Student: The target is a BON domain-containing protein from Bacteroidota: MGNLKEFVLLFRLPQEDNQLTNERAAKINQQWKKFIALIASQVKLVNVSRLSFEGTIIKSDLSVVHKTVLENGFFVSGNLTMKSETIENVILVAKKCPILLVGGTVEVRQTIPLN

The starting nanobody, numbered sequentially, is: AVQLQASGGGFVQPGGSLRLSCAASGFTVRYYNTGWFRQAPGKEREFVSAITGTFFVLYYADSVKGRFTISRDNSKNTVYLQMNSLRAEDTATYYCARAEEPSWFTLTPNWKYAVWGQGTQVTVSS

A model of the two together, with the target as the first chain:
């Protein structure tokens, strides 16, 4: 009970995507409602954010580029930070994320406190 | 600035066709869900059609299914509404709008629309 660790779940989406039918889109939307309900009721949530597809990169030479980082055809689309005693429980939560149904991914990373 | 500009309206006889354009500036149309709405004088604004930014999910009001086609050209940052087999009851001011939510998060058309274009008039009369 007193040995909670903090984890970030990074959500990524593919830049290129396939068309979905209305029926499949409705099912995916329902899965999002279920996932949000799970987060709200059962997860020790620290923060959740949806990110804009539009972004800004500041490079090491201090130049500014108005785009998001694209890695292997994927970009970061959101994040969630939660507390858990184990990474195994976080993985179970991550497996329920509807982003997986649309070809997205979830990367789980433990955070390291600054002090 | 974030803007939408609807255009392509005009006068047409029943059975005719028009194509409306919704040109976006200040944002990338592919990243957002876009809807078309219309309002006839003395009536409430009603939903016509929508397209999601990701996954190209298409929605139509029952009154326009089979006659209207929504599409998007990402290279021109523009959403289109092809209107065929037009009827007198299609007479209205047509508006396009962008949803508030990122397109990947909500894929059904109950979005909250935050950015509205100026309307373009469509008049269908014999």
């Amino acid at each position: 009970m007193g040995n909670l660790k903090e984890f970030v779940l990074l959500f990524r989406l593919p830049q290129e995507d396939n068309q979905l039918t209305n029926e499949r889109a409705a099912k995916i939307n329902q899965q999002w409602k279920k996932f949000i309900a799970l987060i709200a009721s059962q997860v020790k949530l620290v923060n959740v954010s949806r990110l804009s597809f539009e972004g800004t990169i500041i490079k090491s030479d201090l130049s500014v580029v108005h785009k998001t980082v694209l890695e292997n055809g994927f970009f970061v689309s959101g994040n969630l930070t939660m507390k858990s005693e184990t990474i195994e429980n976080v993985i179970l939560v991550a497996k329920k994320c509807p982003i997986l149904l649309v070809g997205g991914t979830v990367e789980v990373r433990q955070t390291i406190p600054l002090n | 600035a974030v803007q939408l500009q609807a255009s392509g309206g005009g006068f047409v006889q029943p059975g005719g066709s028009l194509r409306l354009s919704c040109a976006a500036s200040g944002f990338t149309v592919r990243y957002y869900n876009t809807g078309w709405f219309r309002q006839a004088p003395g009536k409430e604004r009603e939903f016509v059609s929508a397209i999601t930014g990701t996954f190209f999910v298409l929605y139509y009001a029952d009154s326009v299914k089979g006659r209207f086609t929504i599409s998007r050209d990402n290279s021109k940052n523009t959403v289109y509404l092809q209107m065929n087999s037009l009827r007198a009851e299609d007479t209205a001011t047509y508006y396009c709008a962008r949803a508030e939510e990122p397109s990947w998060f909500t894929l059904t058309p109950n979005w909250k629309y935050a950015v509205w274009g100026q309307g373009t008039q469509v008049t269908v009369s014999s």

Tutor: Every structure and every effect on binding here is a model's prediction, not a measurement.

Student: What does Y31E+W104F do to the nanobody?

Tutor: The predicted effect is positive, making this the template for further changes. Binder Y31 lies against target F53 and E54, whereas E31 hydrogen-bonds to S52 and the F53 backbone. The smaller F104 keeps target L13, W32 and R50, exchanging F53 and S77 for I99. This candidate alone cannot separate the two changes.

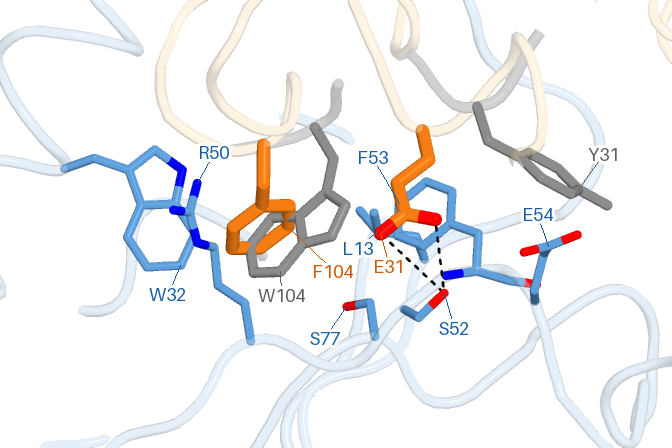
Y31E+W104F, with old side chains gray, new ones orange and target residues blue, including L13, W32, F53 and E54. The close-ups each come from a single predicted structure, whose polar contacts are dashed; the description keeps to bonds found in a majority of the models.

Student: And F55H?

Tutor: It is a far poorer predicted binder. Binder F55 touches target D17, L20 and V102, while the histidine variant cannot be placed reliably. A polar ring may suit this largely greasy patch badly.

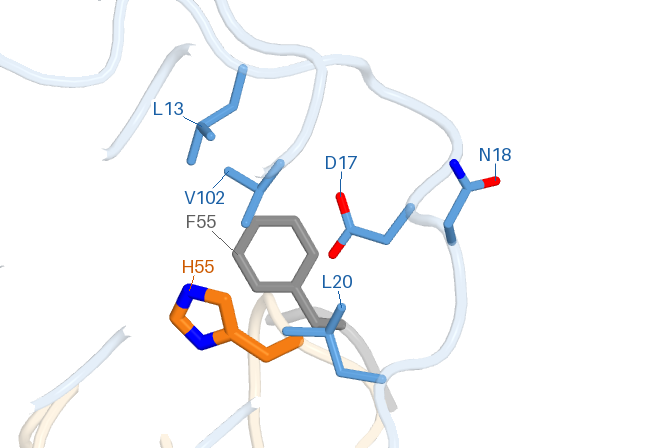
F55H overlaid on the earlier pose, near target D17, L20 and V102.

Student: What about E31Y?

Tutor: By the model, it is more likely to bind, and becomes the template. Tyrosine again rests against target F53 and E54, and removing a negative charge near E54 may help. Only W104F now differs from the start, so that change is favorable by itself.

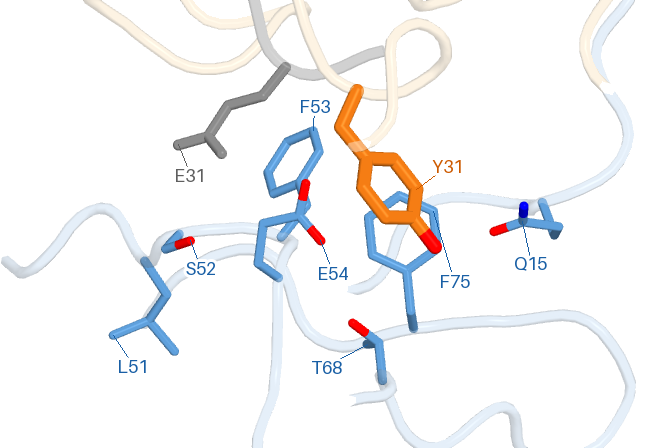
E31Y beside target S52, F53 and E54.

Student: How does Y31R fare?

Tutor: The predicted effect is strongly negative. Arginine keeps target F53 but loses E54, despite their opposite charges. The site seems to prefer a broad ring to a flexible, charged chain.

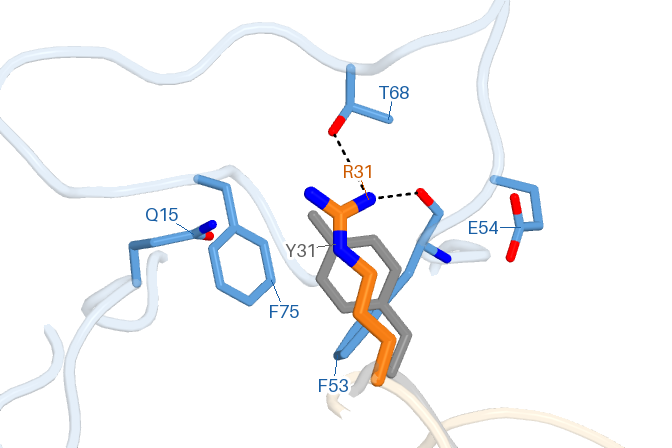
Y31R beside target F53, E54 and F75.

Student: And F55H on this template?

Tutor: It is again far less likely to bind, by the model, with no dependable pose. The template's F55 touches target L13, P14, D17, L20 and V102, a mostly nonpolar setting that probably disfavors histidine.

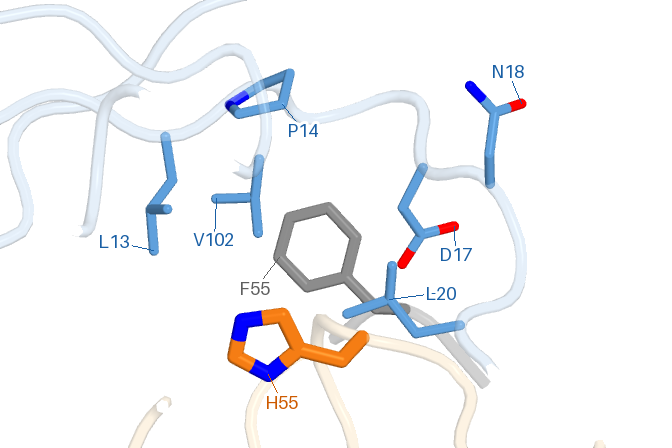
F55H superimposed on the earlier pose, near target L13, P14, L20 and V102.

Student: What happens with G53A?

Tutor: This is a better predicted binder and is carried forward. Glycine has no consistent contact, and alanine only grazes target D17, but binder Y31 gains packing against target Q15, T68 and F75. The methyl group may act indirectly by steadying its loop.

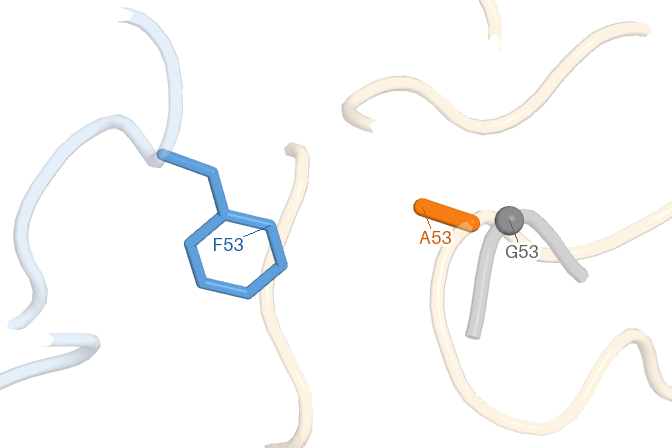
G53A near target F53.

Student: Next, T54I+T106F?

Tutor: The predicted effect is large and negative. Binder position 54 still touches target F53 but loses its hydroxyl. Position 106 goes from brushing target N29 and R50 to leaning on K33. Binder T28 also loses a hydrogen bond to target E54, and R30 one to P14. Neither change can be blamed alone.

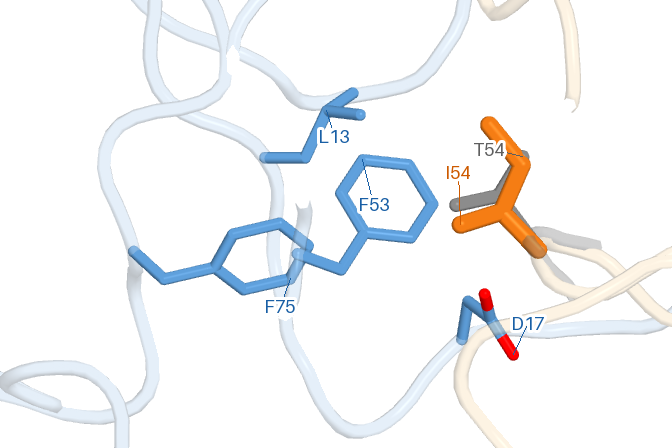
T54I among target L13, D17, F53 and F75.

Student: What does R30K do?

Tutor: It gives a much poorer predicted binder. Binder R30 forms a salt bridge with target D17 and hydrogen-bonds to the P14 and Q15 backbone; lysine merely skims Q15. Charge alone appears insufficient, perhaps because arginine's branched tip can engage several partners at once.

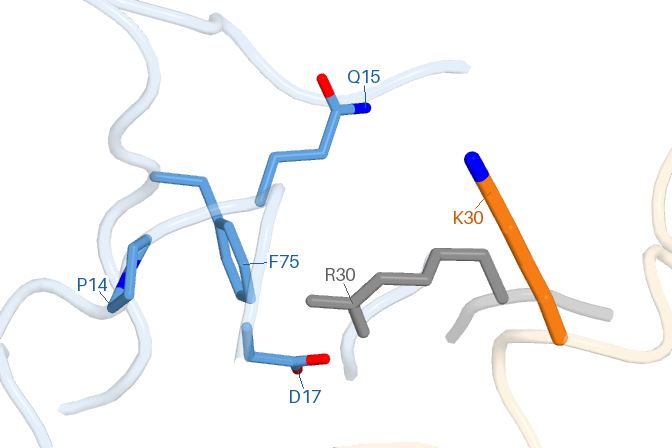
R30K beside target P14, Q15 and D17.

Student: And T28K+A53N?

Tutor: By the model, binding is far less likely, and no reliable pose emerges. In the template, binder T28 hydrogen-bonds to target E54, and A53 sits at the edge of D17. Lysine might disrupt that bonding, or asparagine might crowd the loop, but the cause is unresolved.

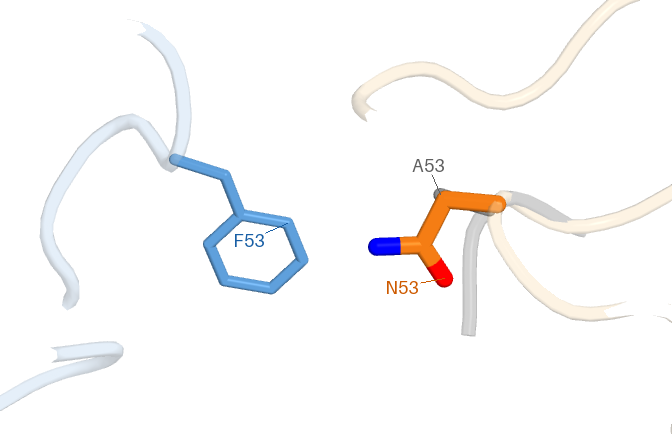
A53N overlaid on the earlier pose, near target F53.

Student: How about Y31H?

Tutor: The predicted effect is negative. Histidine keeps target F53 and E54, even hydrogen-bonding to E54, but gives up Q15, T68 and F75. Tyrosine's longer reach seems worth more than the new bond.

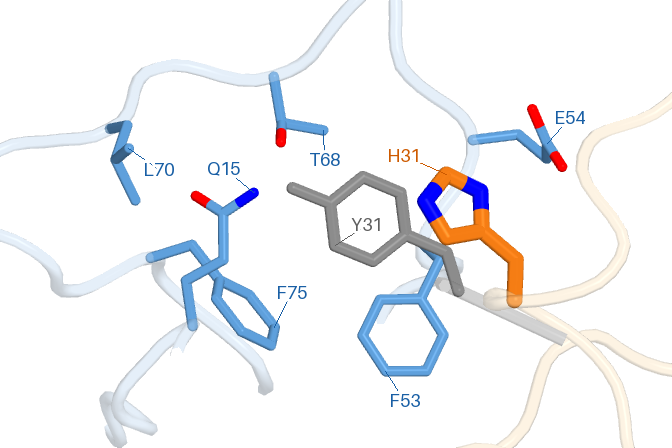
Y31H among target Q15, F53, E54, T68 and F75.

Student: What comes of F56H+L107H?

Tutor: The predicted effect is about neutral, so the template stays. Binder H56 retains target N18 and Q19 and adds hydrogen bonds to D17 and the Q19 backbone. Position 107 moves from target A25 to A26. Both sites appear to tolerate a polar ring, at least together.

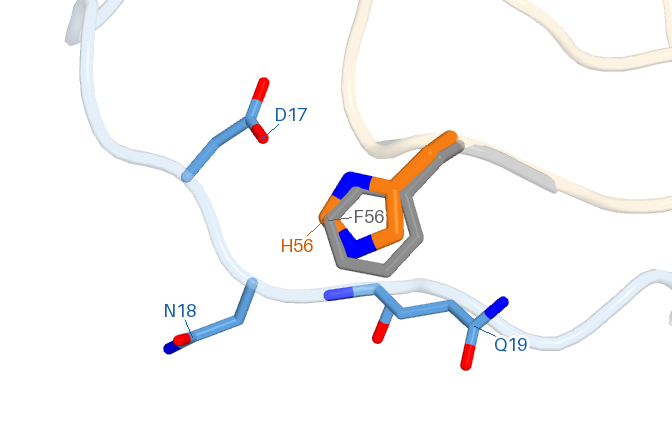
F56H beside target D17, N18 and Q19.

Student: And Y59Q?

Tutor: This candidate is a far poorer predicted binder. Tyrosine rests on target N22, which glutamine hardly reaches. The pose shifts, and binder F55 loses its contact with target L13 and its backbone hydrogen bond to D17. The ring may help orient the nanobody.

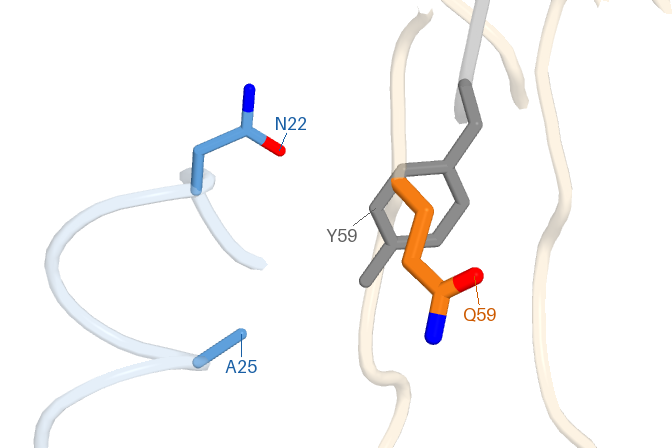
Y59Q near target N22 and A25.

Student: What about F104I?

Tutor: It is about equally likely to bind, by the model, and F104 stays. Phenylalanine touches target L13, I28, W32 and V102, while isoleucine keeps only L13. The contacts do not explain why this loss is tolerated, though both residues are hydrophobic and smaller than tryptophan.

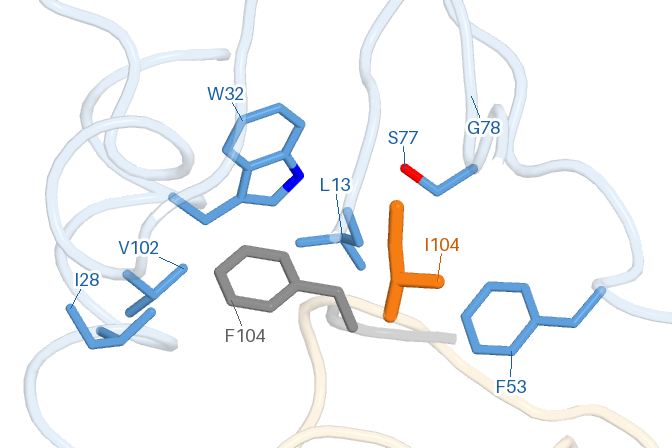
F104I among target L13, I28, W32 and V102.

Student: How does F105W compare?

Tutor: It is a poorer predicted binder. Tryptophan keeps target W32 and adds F11 and R50, but binder T28 and R30 lose hydrogen bonds to target E54 and P14, respectively. Accommodating the larger ring may disturb contacts elsewhere.

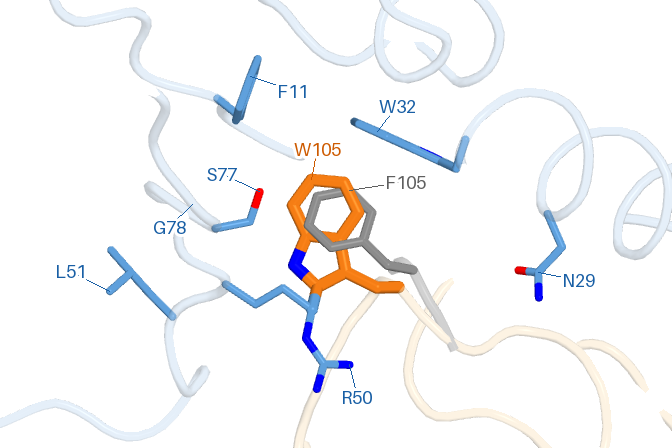
F105W beside target F11, W32 and R50.

Student: And F55P+F105M?

Tutor: The predicted effect is positive, and both changes enter the template. Binder P55 keeps only the packing against target L20, losing F55's backbone hydrogen bonds, while M105 retains W32. Binder R30 trades its D17 salt bridge for packing and gains a hydrogen bond to Q15, and binder Y32 gains one to target E54. Proline may stiffen the loop while staying nonpolar, and methionine may fit more flexibly, but neither earns separate credit.

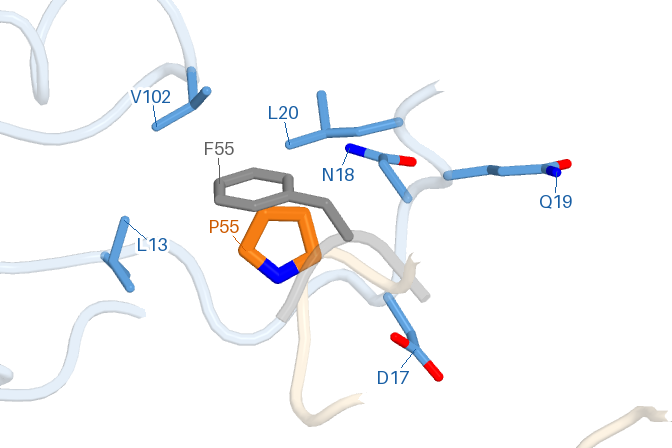
F55P near target L13, D17, L20 and V102.

Student: What does Y59P do?

Tutor: By the model, it makes binding much less likely. Binder Y59 now only brushes target N22, yet with proline, which makes no lasting contact, the nanobody shifts. Binder Y32 loses its hydrogen bond to target E54, and T54 its bond to the E16 backbone. As with glutamine, this suggests that tyrosine supports the binding geometry.

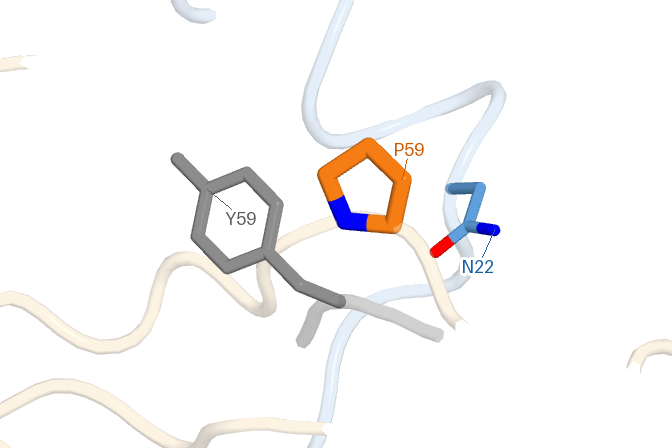
Y59P near target N22, with the old binder overlaid on the new pose.

Student: Which design comes out best overall?

Tutor: The one carrying G53A+F55P+W104F+F105M, a far better predicted binder than the start, with a confidently modelled interface: AVQLQASGGGFVQPGGSLRLSCAASGFTVRYYNTGWFRQAPGKEREFVSAITATPFVLYYADSVKGRFTISRDNSKNTVYLQMNSLRAEDTATYYCARAEEPSFMTLTPNWKYAVWGQGTQVTVSS

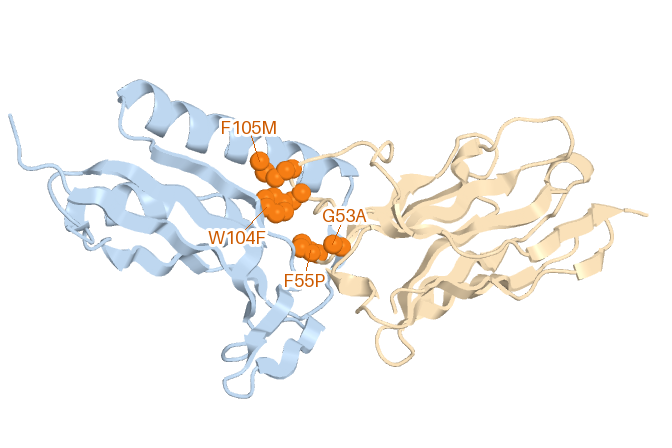
The final complex, with the target pale blue, the binder pale orange and side chains that differ from the start as orange spheres.

Student: What does this target want from a binder?

Tutor: In CDR1, the predictions favor arginine at 30 against target Q15 and D17, and tyrosine at 31 across F53, E54, T68 and F75, with binder T28 and Y32 hydrogen-bonding to E54.

In CDR2, they favor a small alanine at 53, a nonpolar residue at 55 against target L20, and tyrosine at 59. Binder T54 joins framework R72 and N74 in polar contacts with target D17. The backbone of binder 56 pairs with target N18 and L20, and that of 58 bonds to N22.

In CDR3, they favor hydrophobic side chains smaller than tryptophan: phenylalanine or isoleucine at 104 and, alongside P55, methionine at 105 against target W32.

They disfavor lysine at 30, charged residues or histidine at 31, histidine at 55, glutamine or proline at 59, and the pairs T54I+T106F and T28K+A53N.